The target is phosphoglycerate mutase from Flavobacterium.

Target sequence: MTITSAQDTYTTIYLIRHAEKADTSADTHLSEAGKERAVRWMEYLVANRIQAIYTTPYNRTRETAQPLADALNMKPIEYSPRDMDLAAIIKKHENSAVLIVGHSNTIPGYINRLTGKDEYSDIPEDEFGRLYMVNVENGKVIDIQIEEL

Starting nanobody, numbered sequentially along the chain: QVQLQESGGGLVQAGGSLRLSCAASGSLSNVLIMGWYRQAPGKEREFVAGITSDGRTFYADSVKGRFTISRDNAKNTVYLQMNSLKPEDTAVYYCAVLKDAGGSSRYGIGRTERYWGQGTQVTVSS

Backbone model:
Amino acid sequence: MTITSAQDTYTTIYLIRHAEKADTSADTHLSEAGKERAVRWMEYLVANRIQAIYTTPYNRTRETAQPLADALNMKPIEYSPRDMDLAAIIKKHENSAVLIVGHSNTIPGYINRLTGKDEYSDIPEDEFGRLYMVNVENGKVIDIQIEEL
Amino acid sequence: QVQLQESGGGLVQAGGSLRLSCAASGSLSNVLIMGWYRQAPGKEREFVAGITSDGRTFYADSVKGRFTISRDNAKNTVYLQMNSLKPEDTAVYYCAVLKDAGGSSRYGIGRTERYWGQGTQVTVSS
């Protein structure tokens, strides 16, 4: 057993795409199906001790997070999709869990940049139930799991 | 496991009120949320209101300000006070309990278990 130091840390990052859209407008809201999926995300994630929720500044990502945010009594933190750096998130949230809600063409890229591998392609346009779980110990990714809701 | 018994449904005139009750029994350790869902004819089941184990409440936008969820911890019973009822509130109302199932698939991930009651019909006439 290794004696832990002040720098031994463990972080879990949950990443999901926003739920189903009502239409193709630039800042569309969730559809009826999307609102129901947002509730299913709350039901699925509420037991996972999430300490922070991050959304992009769009209705669809905010609304996807809102049921969980309400259940946890949290105000989501806004981030710019261009500026997201998972390594910085890990440092800010040592020994905790966070949820990142983003887009089909951003979420996989954040993970690839963290690992330095070109492993994950864009999320298929009709896929809204995918959960990426990234487990990080002492700044290094030790496991990545994908689950379908 | 968990058994849920709803009561209080019925026929009510628009603008009226009803109070639903849900008595929970069985294995009630690790309950995270008790709540209400509803399903109208031809629609998917939708969330209505929830109350956390520490007493915080939250509501679907469509019912906020009209419905109030509350809990009697001694009786393991949750209530839904429905005021200013509208015809679109017509649905079967289901009590639900979400529990932390314990265990994990890896690295401490918690899982939820969801339990449903049999439902109680609420019909709002114009």

All structures and binding effects here are computed predictions, not experimental measurements.

How well is the nanobody expected to bind after G110T? Its G110, in CDR3, has no side chain and meets target N48 through a backbone hydrogen bond.

Prediction: Probably better than before. Threonine keeps that bond and rests against target A47, while the binder's neighboring I109 gains contact with N48. A small side chain seems to fill space that glycine leaves empty. This candidate becomes the baseline, the design we build on and compare against.

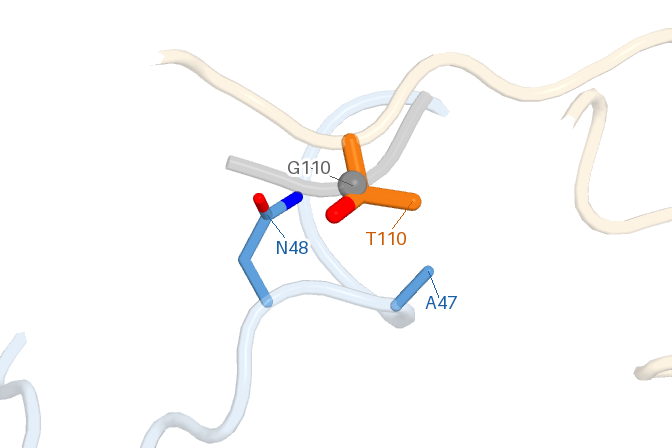
G110T beside target A47 and N48, with the old residue in gray, the new one in orange and target residues in blue. Only one of the repeated predictions is pictured each time, with dashes for its possible hydrogen bonds; the text goes by what most predictions agree on, which may be fewer bonds.

What's the effect of T110W on binding? The binder's new threonine touches target A47 and bonds through its backbone to N48.

Prediction: Negative. Tryptophan keeps those contacts and reaches target R49, but binder R106 stops leaning on target Y10, and binder I109 leaves N48. The large ring may displace the surrounding loop, so T110 stays.

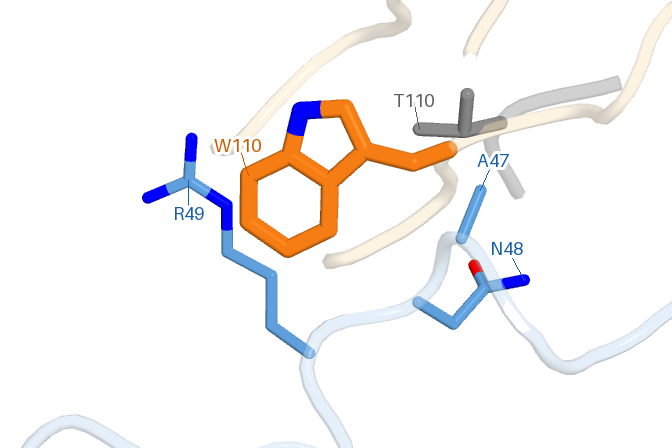
T110W with target A47, N48 and R49.

Does R106Y compromise binding? Binder R106, in CDR3, lies against target Y10, makes a backbone hydrogen bond to it and forms a salt bridge with E137.

Prediction: Yes, severely. Tyrosine still touches Y10, but the hydrogen bond and salt bridge are gone. A neutral ring cannot replace arginine's charge, which probably helps secure the loop in this baseline. R106 stays.

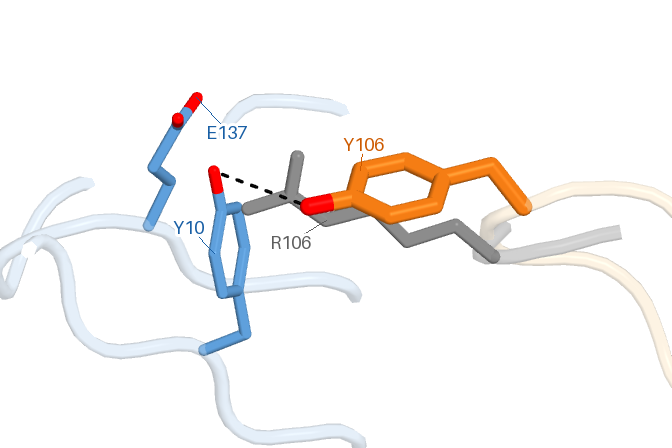
R106Y with target Y10 and E137.

Is the R56I/F58V/Y107R candidate predicted to bind more tightly than the baseline? In the binder's CDR2, R56 hydrogen-bonds to the backbone of target A71 and touches N73, while F58 covers target M42, D70 and A71. In CDR3, Y107 contacts target Y10, N135 and I142, hydrogen-bonds to E137, and makes backbone bonds with N135 and Q145.

Prediction: Yes, more tightly. I56 keeps the N73 contact, and V58 adds target P67 to its predecessor's partners. R107 touches Y10, makes a backbone bond to it and pairs with the negative charge of E137. Binder D61 also gains a salt bridge to target K35. Better fit and charge pairing could both contribute, though no single substitution can take the credit. All three enter the baseline.

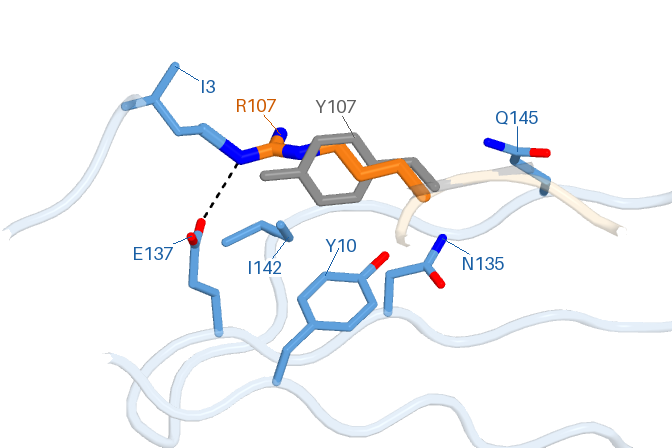
Y107R among target residues including Y10, N135, E137, I142 and Q145.

How well is the nanobody expected to bind after G108P? Its CDR3 residue G108 only grazes target N48 and M133.

Prediction: Probably far less well. Proline just brushes N48, while binder R106 loses its backbone bond to target Y10 and binder R107 its salt bridge to E137. Proline restricts the backbone, and may rule out a loop shape that glycine allows. G108 stays.

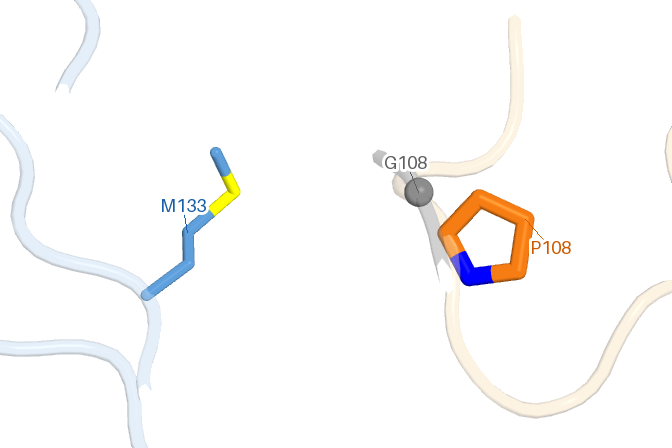
G108P next to target M133.

What's the effect of T52A/I109K/R111K on binding? Binder T52, in CDR2, touches target A71. In CDR3, I109 rests on target Y44, and R111 hydrogen-bonds to that tyrosine and forms a salt bridge with target E147.

Prediction: Strongly negative. Neither A52 nor K111 holds a steady contact, although K109 still touches Y44 and bonds to its backbone. Lysine may lack the reach and bonding geometry of arginine at 111, and its charge may suit the largely hydrophobic surroundings of 109 poorly. These effects can't be separated, and the candidate is dropped.

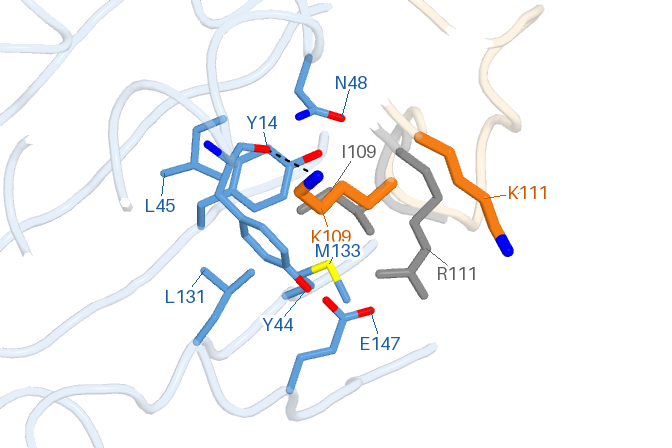
I109K/R111K with target residues including Y14, Y44, M133 and E147.

Does L98V/R107L/I109T, all in CDR3, compromise binding? Binder L98 touches target E43, binder R107 engages target Y10 and E137, and binder I109 sits against target Y44.

Prediction: Yes, binding is compromised. V98 still reaches E43. L107 keeps Y10 and adds target N135 and D143 but has no salt bridge, while T109 trades Y44 for target M133. Farther away, binder D61 parts from target K35. Lost charge pairs or reduced hydrophobic bulk could be responsible, and none of the three substitutions is kept.

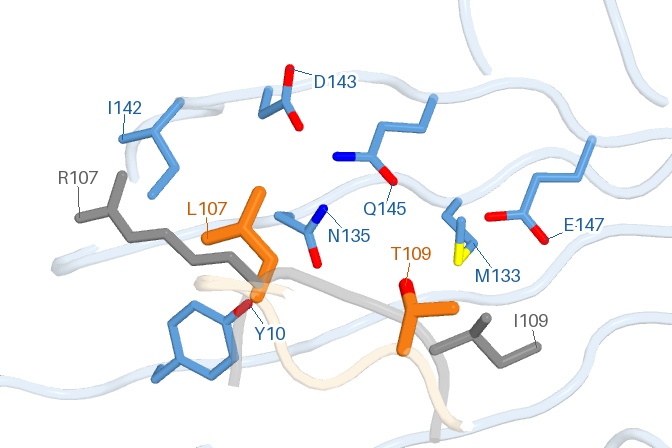
R107L/I109T with target residues including Y10, M133, N135 and D143.

Is the G103P candidate predicted to bind more tightly than the baseline? Binder G103 lies in CDR3 and has no lasting contact with the target.

Prediction: Yes, more tightly. Proline has no lasting contact either. Elsewhere, binder F47 gains target M42 and binder I109 gains target Y14, while binder V58 leaves P67 and binder R106 lets go of Y10. These mixed changes don't clearly explain the gain, though proline may stiffen the loop in a useful shape. G103P joins the baseline.

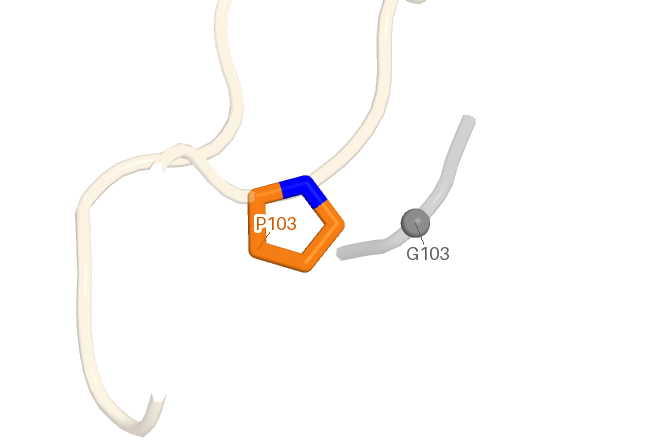
G103P, with the old binder laid onto the new pose and no target residue near enough to draw.

How well is the nanobody expected to bind after V58D? Its CDR2 valine nestles against target M42, D70 and A71.

Prediction: Probably much less well. Aspartate gives up that packing and puts a negative charge near D70, while binder L32 and F47 lose target V46 and M42, respectively. Charge repulsion and lost hydrophobic contact are the likely causes. V58 stays.

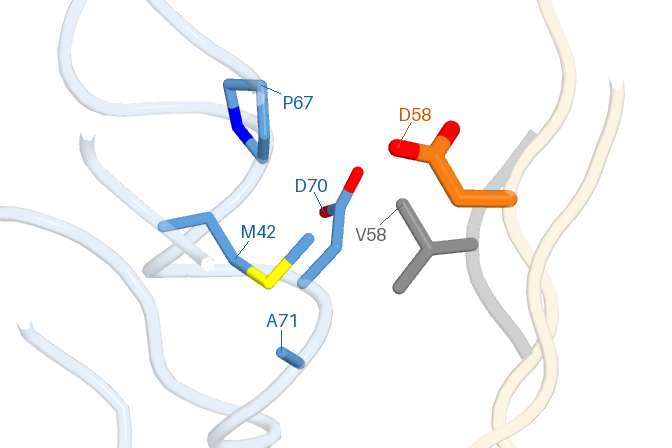
V58D with target M42, P67, D70 and A71.

What's the effect of R107Y, a return to the starting residue? In this baseline, binder R107 touches target I142 and makes backbone hydrogen bonds with N135 and Q145.

Prediction: Neutral. Tyrosine keeps I142 and the N135 bond, loses the Q145 bond and adds target Y10. Arginine no longer pairs with target E137 here, so its charge appears dispensable. The baseline keeps R107.

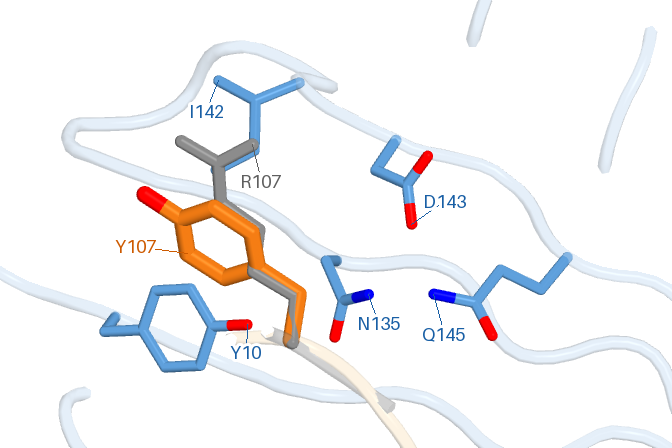
R107Y with target Y10, N135, I142, D143 and Q145.

Does T112M compromise binding? Binder T112, in CDR3, hydrogen-bonds to the backbone of E43 in a target helix.

Prediction: Yes, badly. Methionine touches target Y44 but has no hydroxyl to make that bond, and binder L32 loses target V46. A short polar side chain seems to suit this close approach to the helix, so T112 stays.

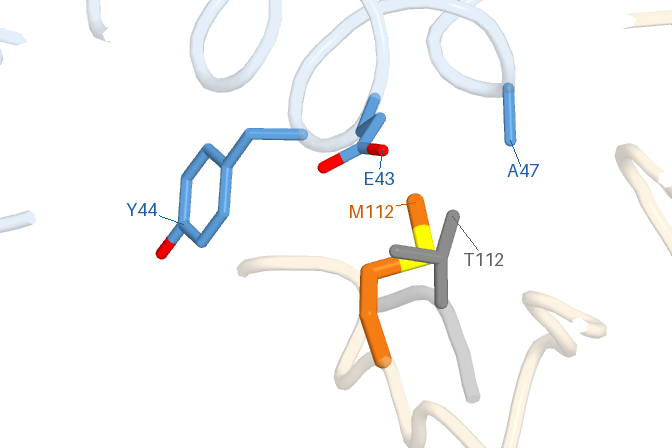
T112M with target E43, Y44 and A47.

Is the I109V candidate predicted to bind more tightly than the baseline? Binder I109 now sits among target Y14, Y44 and N48.

Prediction: No, less tightly. Valine contacts target M133 instead. Binder T110 gains a hydrogen bond to N48, but binder T112 loses its bond to target E43. One carbon shorter, valine probably fills the site less completely and lets the loop shift. I109 stays.

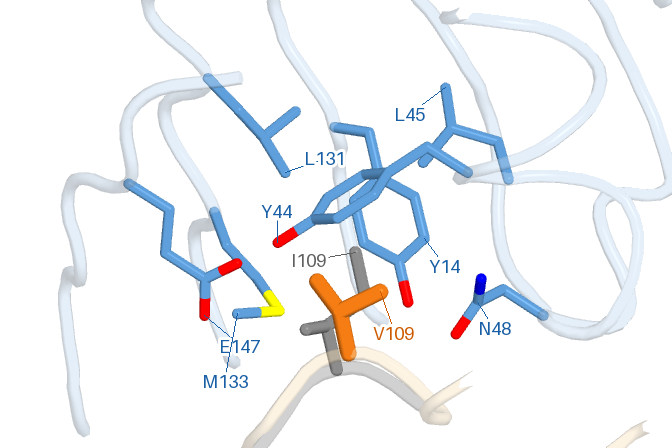
I109V among target residues including Y14, Y44, N48 and M133.

How well is the nanobody expected to bind after T112Y? This again replaces the threonine that bonds to the backbone of target E43.

Prediction: Probably far less well. The candidate cannot be placed reliably on the target, so there are no new contacts to interpret. Tyrosine has a hydroxyl, but carries it at the end of a large ring. Like methionine, it is plausibly too long to do threonine's job, and T112 remains.

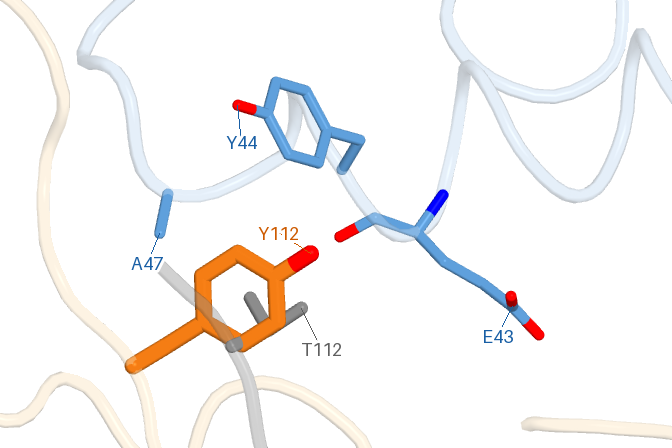
T112Y with target E43, Y44 and A47.

What's the effect of R106H on binding? In the present baseline, binder R106 has no stable partner on the target.

Prediction: Neutral. Histidine only skims target Q145. Unlike R106Y earlier, this substitution removes no salt bridge or hydrogen bond, which may explain the tolerance. A position's importance can depend on the rest of the design. The baseline is unchanged.

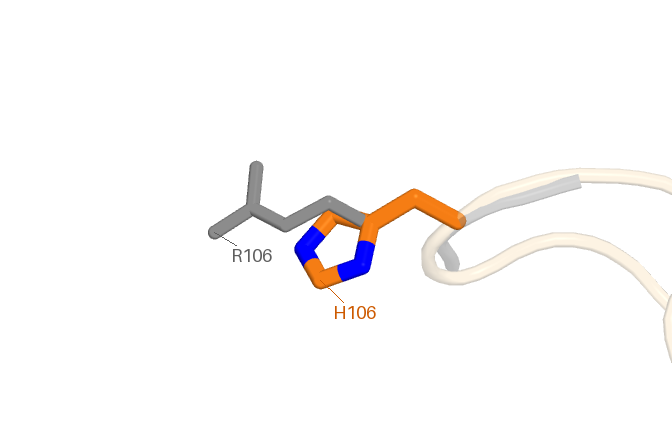
R106H, with no target residue close enough to draw.

Does I109Y compromise binding? The binder's isoleucine is tucked against target Y14, Y44 and N48.

Prediction: Yes, binding is compromised. Tyrosine hydrogen-bonds to Y44 and touches Y44, N48 and M133, but loses Y14. Binder R107 trades its bond with target Q145 for contacts with Y10 and E137, and binder F47 leaves target M42. The ring seems to force adjustments that cost more than its new bond provides. I109 stays.

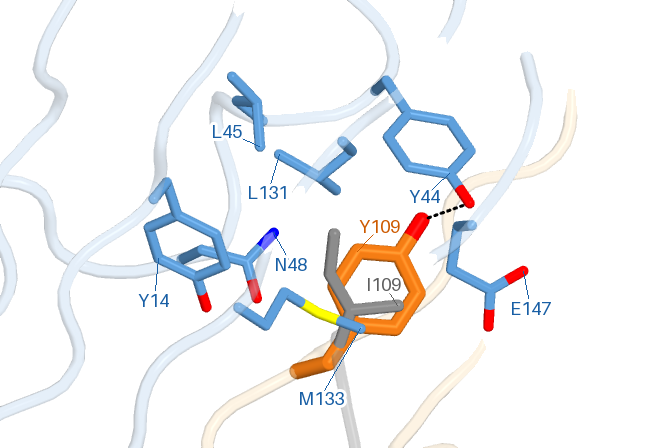
I109Y among target residues including Y14, Y44, N48 and M133.

Is the I33P candidate predicted to bind more tightly than the baseline? Binder I33, in CDR1, makes hydrophobic contact with target M42.

Prediction: No, far less tightly. No trustworthy bound arrangement emerges, so the cause is uncertain. Proline lacks a backbone NH and may distort the region where CDR1 joins the framework, besides removing isoleucine's nonpolar reach. I33 stays.

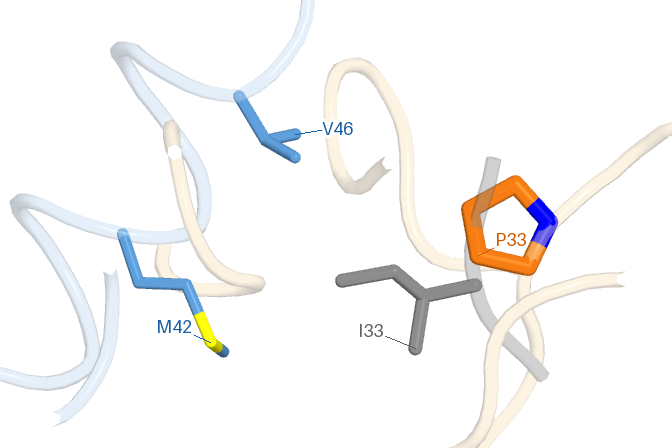
I33P laid onto the earlier design's pose, with target M42 and V46.

How well is the nanobody expected to bind after G108L? Its G108 now makes only glancing contact with target M133 and Q145.

Prediction: Probably less well. Leucine touches target M133, N135, D143 and Q145 and makes backbone bonds with Y14 and Q145. However, binder F47, R107 and I109 lose their respective links to target M42, Q145 and N48. Together with G108P, this suggests that glycine's small size or flexibility matters more than added contact. G108 stays.

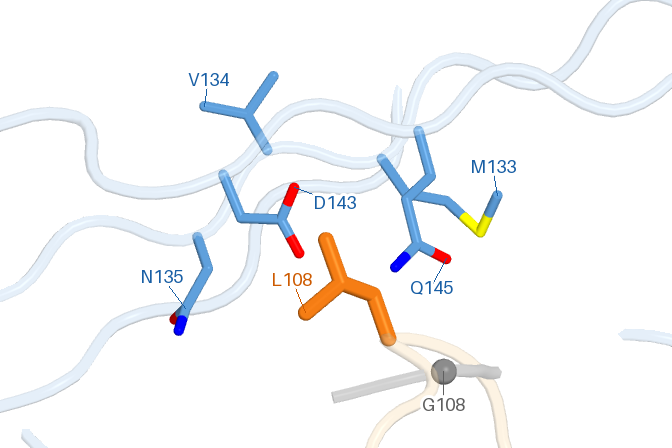
G108L with target M133, V134, N135, D143 and Q145.

The best design overall carries R56I/F58V/G103P/Y107R/G110T. It is predicted to bind far better than the starting nanobody, and its interface is modelled with confidence.

Final sequence: QVQLQESGGGLVQAGGSLRLSCAASGSLSNVLIMGWYRQAPGKEREFVAGITSDGITVYADSVKGRFTISRDNAKNTVYLQMNSLKPEDTAVYYCAVLKDAGPSSRRGITRTERYWGQGTQVTVSS

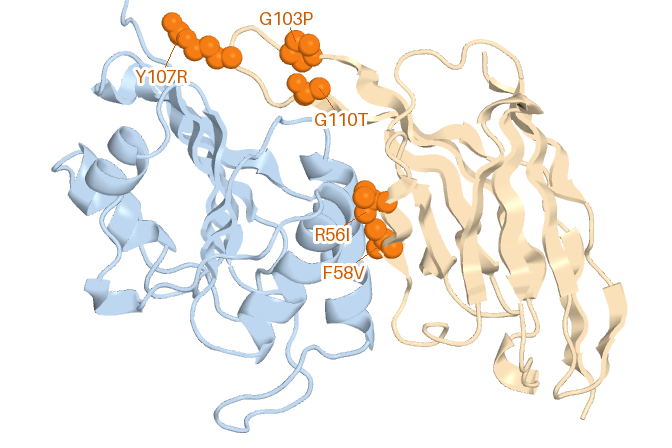
The whole final complex, with the target in pale blue, the binder in pale orange and side chains that differ from the start as orange spheres.

So what does this target want from a binder? The predictions favor a CDR3 that fits closely around target E43, Y44, A47 and N48. On the binder, that means a medium-sized hydrophobic isoleucine at 109, a compact threonine at 110 and another threonine at 112 to bond to the helix backbone. Binder R111 links target Y44 and E147, while binder Y37, L98 and R114 surround target E43, though none of these four is tested alone. The loop also fares best with glycine at 108 and proline at 103, probably for reasons of shape.

Outside CDR3, the predictions favor nonpolar side chains against the target's helices. Binder L32, I33 and F47 cover target V39, M42, V46 and A47, while binder I56 and V58 sit around target A71. Binder D61 adds a salt bridge to target K35.

The predictions argue against a negative charge at binder position 58, proline at 33 or 108, and bulky side chains at 108, 110 or 112. At 109, both the smaller valine and the larger tyrosine fall short. There is more freedom at 106 and 107, where histidine and tyrosine, respectively, are each expected to serve about as well as arginine in the final design.